Mutational analysis of a minibinder against a Bacillaceae decarboxylase

The target was 2-amino-3-carboxymuconate-6-semialdehyde decarboxylase from Bacillaceae.

Target sequence: MERAVKDLRLRGIQIGSNVNGLNLDDISLYPFFEAAAEMNVPLFVHPWATLGRERLERFNTMYTVGMPSETALAAGSIIMSGMLEKLPNLKVCFAHGGGALPYILPRMDQGWEVWPDTRNIEKVPSYYAKKLYYDSLVYDPNNLRFMIEQFGARQIIAGSDYPFLLREKPVGKVIDNLNDISEEDAVLMLGQNALDFLEINELVKTN

Starting binder sequence: SLEFVFTDPNGNVELAVVVYKDEDGNPKIQLFYREGGEVKSVIVSLDQLEEALKKRAGMTDEEKIKAVVKITKLYAKVLS

Here is the predicted structure of the unmutated complex.
Amino acid sequence: MERAVKDLRLRGIQIGSNVNGLNLDDISLYPFFEAAAEMNVPLFVHPWATLGRERLERFNTMYTVGMPSETALAAGSIIMSGMLEKLPNLKVCFAHGGGALPYILPRMDQGWEVWPDTRNIEKVPSYYAKKLYYDSLVYDPNNLRFMIEQFGARQIIAGSDYPFLLREKPVGKVIDNLNDISEEDAVLMLGQNALDFLEINELVKTN
Amino acid sequence: SLEFVFTDPNGNVELAVVVYKDEDGNPKIQLFYREGGEVKSVIVSLDQLEEALKKRAGMTDEEKIKAVVKITKLYAKVLS
Repeated sequence: MERAVKDLRLRGIQIGSNVNGLNLDDISLYPFFEAAAEMNVPLFVHPWATLGRERLERFNTMYTVGMPSETALAAGSIIMSGMLEKLPNLKVCFAHGGGALPYILPRMDQGWEVWPDTRNIEKVPSYYAKKLYYDSLVYDPNNLRFMIEQFGARQIIAGSDYPFLLREKPVGKVIDNLNDISEEDAVLMLGQNALDFLEINELVKTN
Repeated sequence: SLEFVFTDPNGNVELAVVVYKDEDGNPKIQLFYREGGEVKSVIVSLDQLEEALKKRAGMTDEEKIKAVVKITKLYAKVLS
């Protein structure tokens, strides 16, 4: 009996912003992140089961307010726990441009400067945030420009929030609408950063 | 949940491995794979995962199989 053999290429690994209600920095999850880092397995984090859900039932605020806030919590948990110090090879991309994270990073940096409990990490939170990746689904060119200032263009990946209804059409529209970004940075954000994140050696050719 | 997505060299999705908690709170591992142009699925236990990746999904790369099994085991432990 002949068995079918397939040439399977890993496209990606997606996880939620919490696991069983535990933030991503919970010690029970450390072996998972350690294994992902050791195996060079890139992770895409999408917000799920947002905090404060009982207060987000009206006006679809779960999707527009809850999810970006939850994403910022997930990214902040990874940053403030020191995971990126322990696992410098860990590659993580956050949905929706990191949600609220870009806006709140200066507040996190100030907290790090003044509160001894936060000095468990050697450098300011913004330093570690620049080691993470963020998709471009932020809609407004001003928000994307702000992200570029905060993270650098190399950390931004063109993407869509597929299969969710709140997605950019066409993919990368906000990047194309910037008129004050270098052509090199635009090419990086539209394609090359994603290939580097996934460690794909072949360029995707499009017409 | 945790989801692995594999494609053929042309970028067509051929396998998804999904680890999730069902409505009763029980961890599940479900493979979605293509066979003869049709999408099929099977729910497996952690002990069955390696064989399902080989026999159902046609996966032959032992390092990838070990990675999927190891990462799934570590994630499922937290789900339960």

All structures and effects on binding described here were computed, and none was measured.

The first variant combined I71P and Y75F in the binder's second helix. Ile71 had packed against target Phe32, Met39 and Val41, and Tyr75 against target Val19 and Phe32. Benchmarked against the starting design, which was the initial baseline, it ranked far lower for predicted binding. No reliable pose emerged. Proline probably disrupted the helix, although loss of the tyrosine hydroxyl could have contributed.

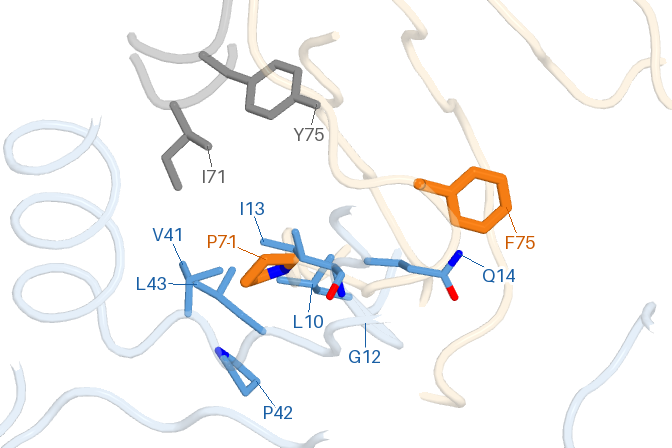
I71P and Y75F overlaid on the earlier pose near target Ile13 and Val41, with old side chains gray, new ones orange and target residues blue. Dashes in these pictures mark polar contacts in a single prediction; the description keeps to bonds found in a majority of the models.

T7V and P9K altered the end of the binder's first strand and the following loop. Thr7 had made a backbone hydrogen bond with target Arg9 and touched Arg11, while Pro9 rested on target Asp7 and Arg9. Predicted binding was essentially unchanged. Val7 kept the hydrogen bond and contacted both arginines, whereas Lys9 only grazed Asp7. Strand pairing uses the backbone, which may explain the tolerance at position 7.

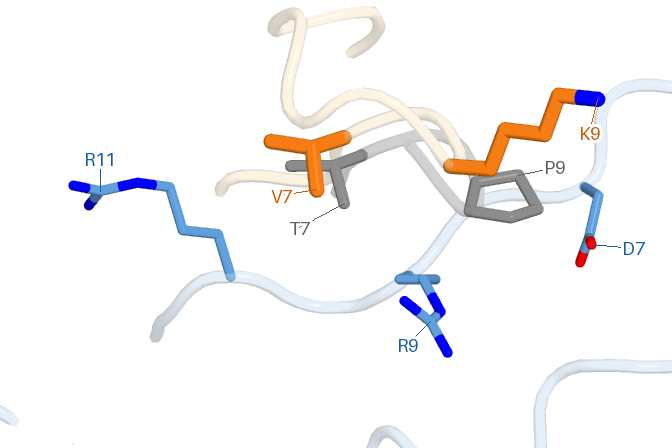
T7V and P9K beside target Asp7, Arg9 and Arg11.

M59F and T60K changed the loop before the second helix, where Met59 had touched target Leu8 and Thr60 target Val5. In the model, the pair reduced affinity. Neither new residue held a stable contact, and binder Lys64 lost its hydrogen bond to the target Leu8 backbone, suggesting a loosened loop. The baseline was retained.

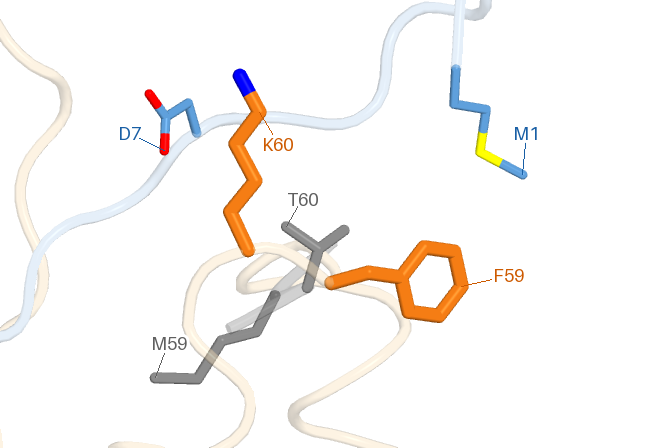
M59F and T60K near target Met1 and Asp7, with the old binder overlaid on the new pose.

F4M and I71L were tested next. Phe4, in the first strand, had packed against target Leu10 and Ile13, and Ile71 against target Phe32, Met39 and Val41. This variant ranked higher for predicted binding and became the baseline. Met4 retained only Ile13, while Leu71 contacted Phe32, Ala36 and Met39. Leucine favors helices and branches farther from the backbone than isoleucine, so it may have fitted this hydrophobic surface better, but neither mutation was tested alone.

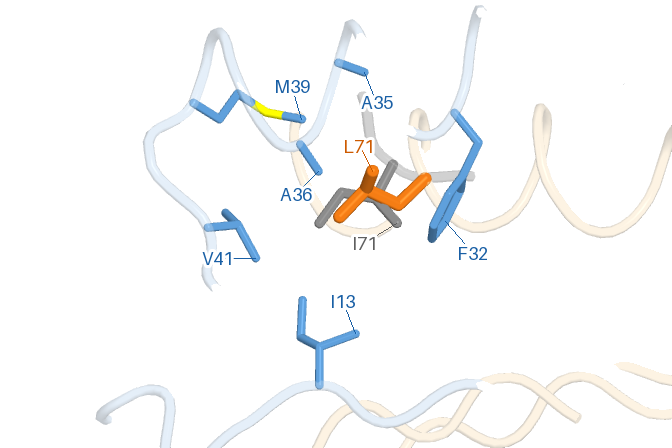
I71L among target Phe32, Ala36, Met39 and Val41.

T7S and P9L replaced the threonine paired with target Arg9 and the proline lying on target Asp7 and Arg9. Computed binding stayed about the same, and the baseline stood. Ser7 kept the backbone hydrogen bond but no longer packed on target Arg11, and Leu9 took over the proline's contacts. Packing from position 7 thus appeared dispensable.

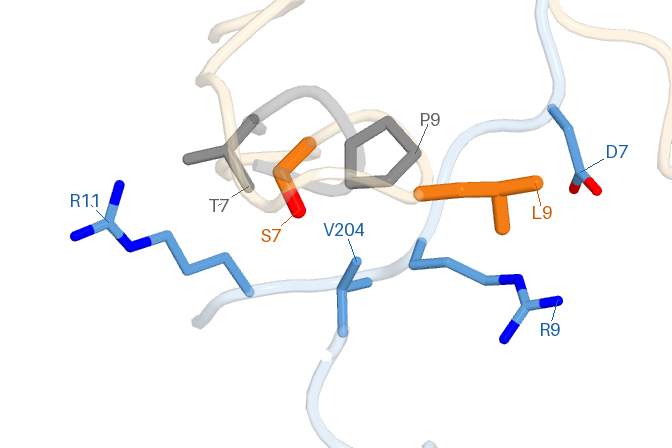
T7S and P9L near target Asp7, Arg9 and Arg11.

V5T and A67I involved both the first strand and the second helix. Val5 had formed backbone hydrogen bonds with target Arg11 and Gly12 and packed on Arg11, while Ala67 touched target Met39. The combination was predicted to enhance affinity and was carried forward as the baseline. Thr5 preserved the valine's contacts, and Ile67 reached target Val41 as well as Met39. Binder Arg56 gained a hydrogen bond with target Arg3, while Lys64 lost its bond to Leu8. Fuller hydrophobic coverage by Ile67 was a plausible cause, though it could not be separated from V5T.

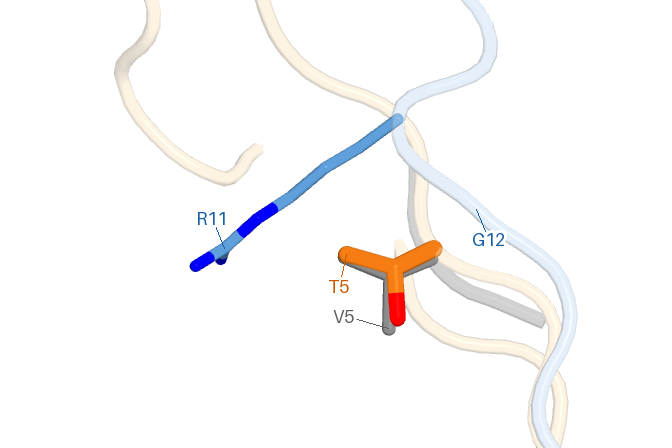
V5T beside target Arg11 and Gly12.

D8E was paired with L71I. Binder Asp8, in a loop, had only brushed target Asp7 and Arg9, whereas Leu71 sat against target Phe32, Ala36 and Met39. The variant ranked far below the baseline for predicted binding. Glu8 contacted target Lys6, and Ile71 exchanged Met39 for Ala35. Binder Thr5 and Val78 also lost packing contacts, so the restored isoleucine may have seated the helix differently, although D8E could have shared responsibility.

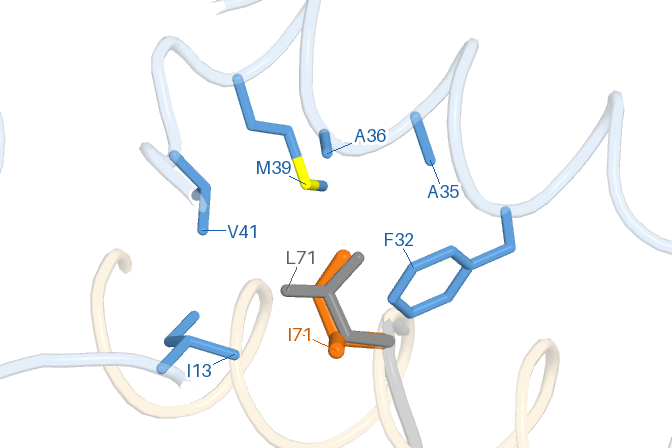
L71I among target Phe32, Ala35, Ala36 and Met39.

T5L and K64W replaced the strand residue paired with target Arg11 and Gly12 and a helix residue packed on target Leu8. Modelled binding fell sharply, and the variant was dropped. The binder adopted a different pose, with Leu5 pairing with target Gln14 and Trp64 lying on Arg11, Gly12 and Val41. The bulky tryptophan, or the loss of a strand-favoring threonine, may have driven the change of register.

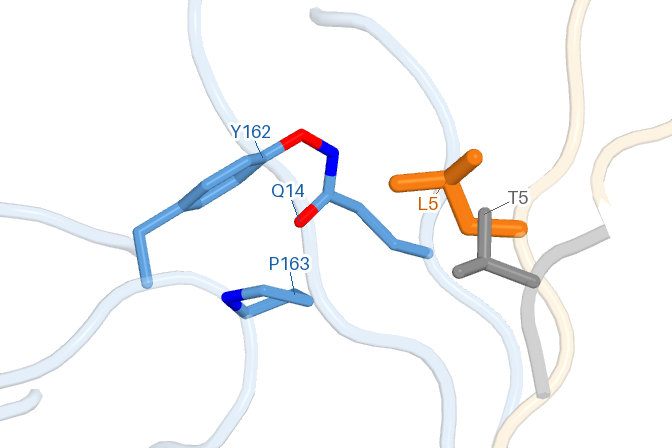
T5L near target Gln14, Tyr162 and Pro163, with the old binder overlaid on the new pose.

L74I and Y75G lay late in the second helix, where Leu74 had contacted target Pro31 and Phe32, and Tyr75 target Val19 and Phe32. This pair was strongly affinity-reducing in the model and was not kept. The pose changed, and while Ile74 retained the leucine's partners, Gly75 had no lasting contact. Glycine both removes the aromatic ring and destabilizes helices, making it the likelier cause.

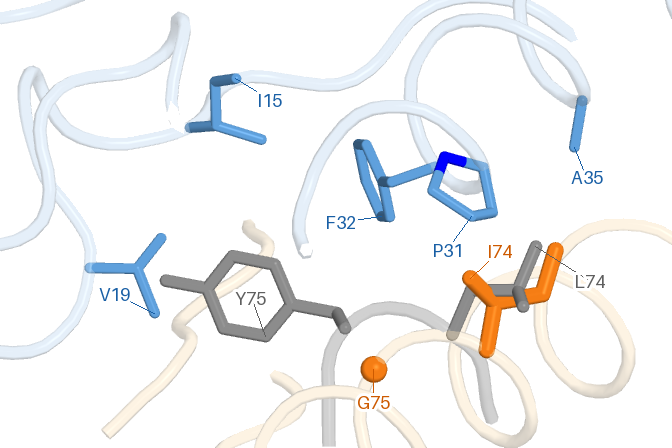
L74I and Y75G near target Val19, Pro31 and Phe32.

E3D was combined with L71I. Glu3 had paired through its backbone with target Gln14, and Leu71 had covered target Phe32, Ala36 and Met39. Against the baseline, the variant ranked far lower for predicted binding. Asp3 kept the backbone bond, but the pose shifted, Ile71 touched only Phe32, and binder Arg34 lost its hydrogen bond to target Lys6. Poorer packing at position 71 and aspartate's low strand propensity were both possible explanations.

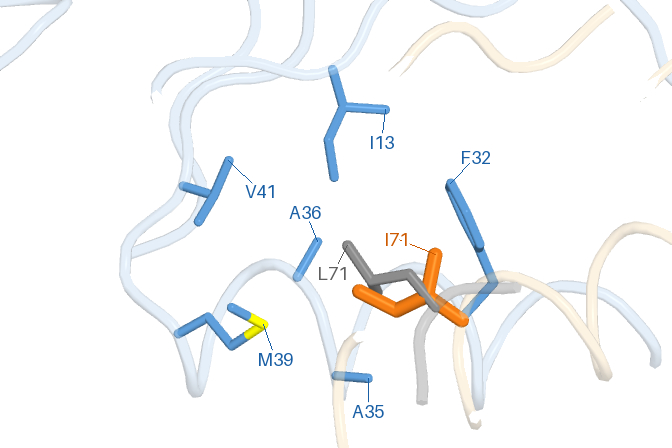
L71I with target Ile13, Phe32, Ala36 and Met39.

G58M and V78Q affected separate parts of the interface. Gly58, in a loop, had made a backbone hydrogen bond with target Lys6. Val78, near the end of the second helix, had packed on target Val19, Ser28 and Leu29 and bonded through its backbone to Asn20. Predicted binding weakened, leaving the baseline in place. In a shifted pose, Met58 touched target Ala4 and Val5 without the Lys6 bond, and Gln78 hydrogen-bonded to Ser28 but left Val19 and Asn20. The new contacts apparently did not offset those lost.

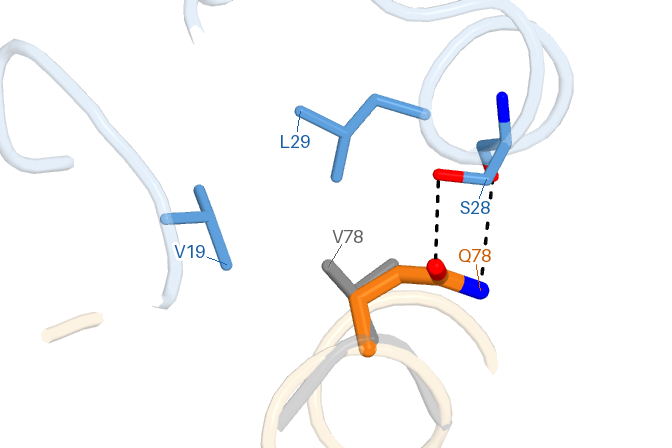
V78Q near target Val19, Ser28 and Leu29, with the old binder overlaid on the new pose.

T7E and T60W replaced the threonine beside target Arg9 and Arg11 and the threonine touching target Val5. The pair was roughly affinity-neutral in the model and was not adopted. Glu7 formed salt bridges with both arginines, and Trp60 contacted target Glu2 and Val5, but binder Phe6, Pro9 and Arg56 lost contacts. These changes may have cancelled out, and surface salt bridges often add little because they compete with water.

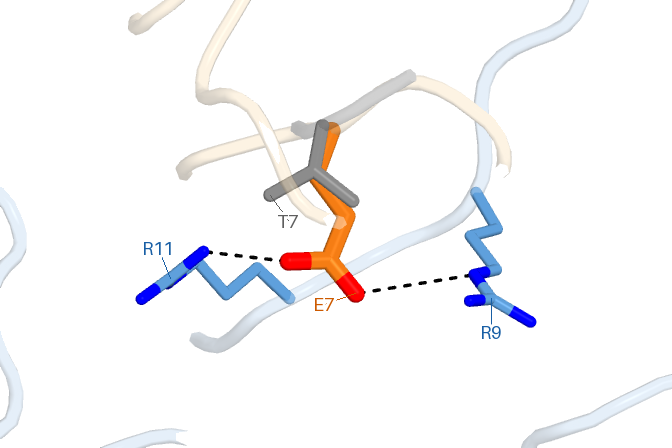
T7E beside target Arg9 and Arg11, with the old binder overlaid on the new pose.

K55L altered a first-helix residue that had grazed target Met1, Glu2 and Arg3, and the accompanying M59L altered the loop residue on target Leu8. The variant ranked about level with the baseline for predicted binding and did not replace it. Leu55 only skimmed Arg3, and Leu59 maintained the Leu8 contact. Unlike the earlier phenylalanine, leucine seemed an adequate substitute for methionine.

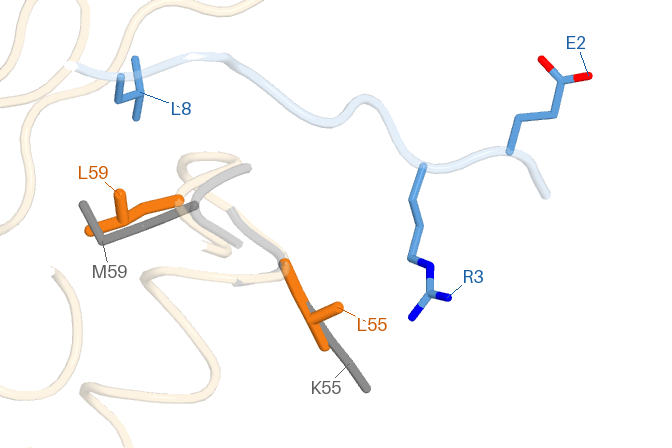
K55L and M59L near target Glu2, Arg3 and Leu8.

K21E and K70M removed two binder lysines. Lys21, in the second strand, had hydrogen-bonded to target Asn20, and Lys70, in the second helix, had lain against target Ala35 and Met39. Computed binding dropped steeply, so the baseline remained. The pose shifted, Glu21 made no persistent contact, and Met70 scarcely reached target Pro31 and Ala35. Losing the Asn20 bond, the helix packing or the positive charges could each have contributed.

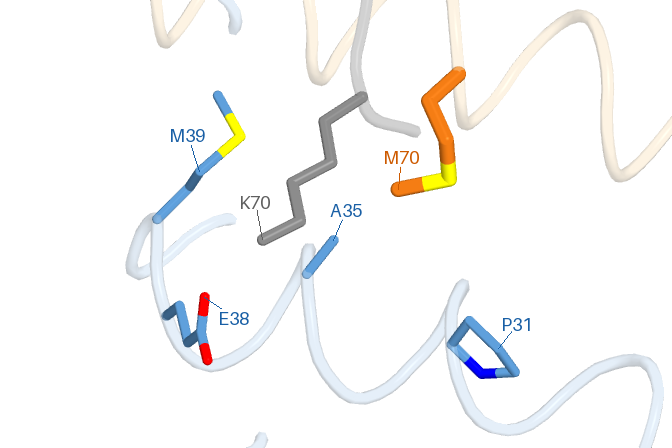
K70M near target Pro31, Ala35, Glu38 and Met39.

T7V was next paired with T60R, at the threonines contacting target Arg9 and Arg11 and target Val5, respectively. The predicted effect on affinity was about neutral, and neither mutation was kept. Despite a shift in pose, Val7 preserved the backbone bond and packed on both arginines, and Arg60 still touched Val5. Both positions appeared permissive, suggesting that the earlier M59F and T60K result did not simply reflect a positive charge at position 60.

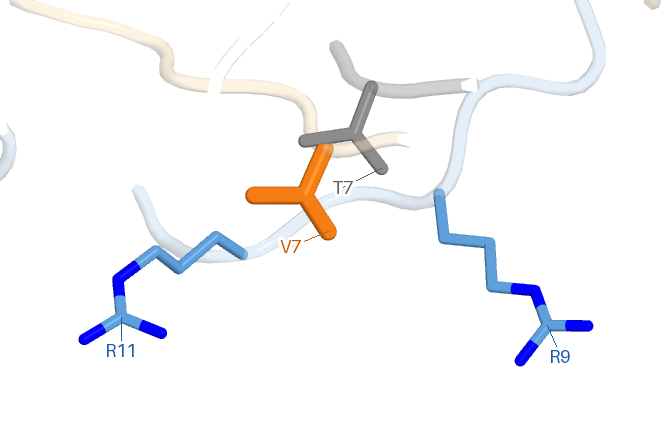
T7V beside target Arg9 and Arg11.

E14D and L79I were conservative mutations. Glu14, in the second strand, had formed a salt bridge with target Lys6 and packed on Leu8, while Leu79, at the end of the second helix, lightly touched target Val19 and Asn20. For predicted binding, the variant ranked about equally with the baseline, which was retained. Asp14 kept both interactions and Ile79 remained marginal, so the shorter acid apparently sufficed.

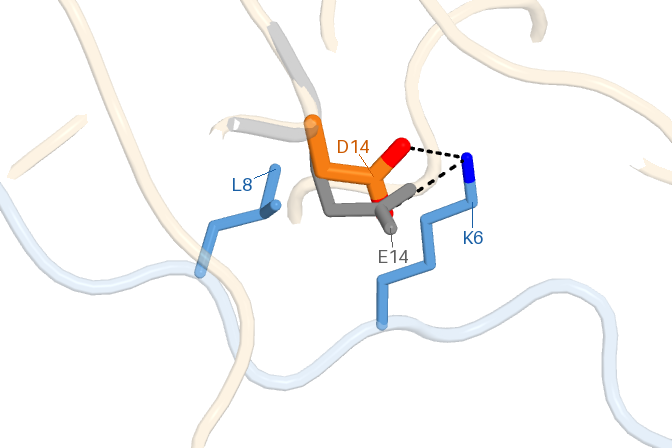
E14D near target Lys6 and Leu8, with the old binder overlaid on the new pose.

L2Y was tested with L71I. Leu2, in the first strand, had packed on target Ile15 and Phe32, and Leu71 on target Phe32, Ala36 and Met39. Modelled binding was greatly reduced, and the variant was discarded. No dependable pose was obtained. Tyrosine may have crowded the space around Phe32, but every return to Ile71 had accompanied a large decline, so L2Y could not be singled out.

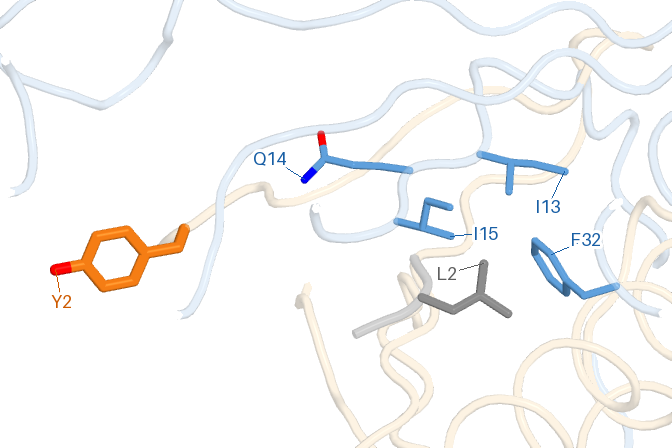
L2Y overlaid on the earlier pose near target Ile13, Ile15 and Phe32.

P9K and K55E replaced the proline on target Asp7 and Arg9 and the lysine brushing target Met1, Glu2 and Arg3. The pair was predicted to leave affinity about unchanged and was not adopted. Lys9 made only glancing contacts, Glu55 made no stable ones, and binder Arg56 lost its bond to Arg3. This edge of the interface seemed to contribute little.

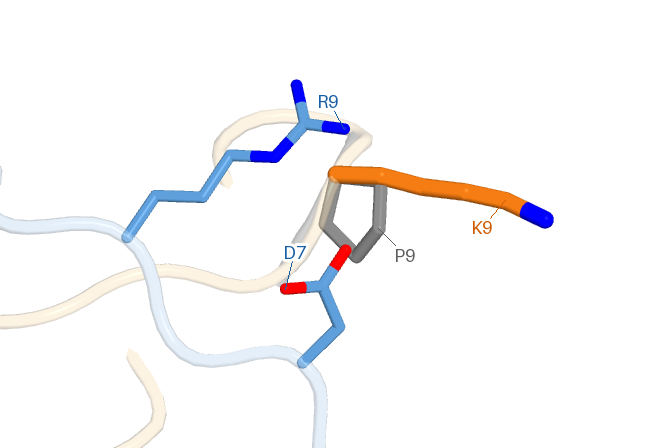
P9K beside target Asp7 and Arg9.

The best design carried F4M, V5T, A67I and I71L. It ranked far above the starting design for predicted binding, and its interface was modelled with confidence.

Final binder sequence: SLEMTFTDPNGNVELAVVVYKDEDGNPKIQLFYREGGEVKSVIVSLDQLEEALKKRAGMTDEEKIKIVVKLTKLYAKVLS

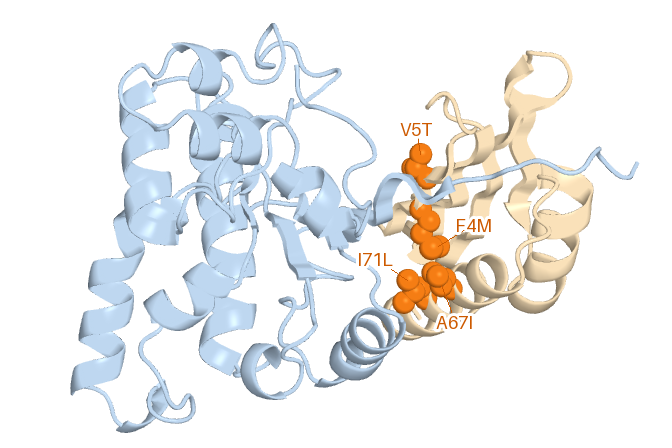
The final complex, with the target pale blue, the binder pale orange and side chains that differ from the start as orange spheres.

Overall, the predictions favored a binder whose first strand paired with the target backbone from Arg9 to Gly16, with Thr5 holding its register and hydrophobic Leu2, Met4 and Phe6 facing target Ile15, Ile13 and Leu10. They also favored a helix covering the target's hydrophobic surface: aliphatic Ile67 and Leu71 against Met39 and its neighbors, Leu74 and aromatic Tyr75 against Phe32, and nonpolar Val78 against Val19 and Leu29. Lys21, Gly58 and Lys70 appeared worth keeping, as did an aliphatic residue at 59 and an acid at 14, whereas positions 7, 9, 55 and 60 accepted varied side chains without predicted gain. The predictions disfavored proline or glycine in the contact helix, a return to isoleucine at 71, bulky aromatics at 2, 59 or 64, and glutamine at 78. Because mutations were always made in pairs, these single-position preferences remained inferences.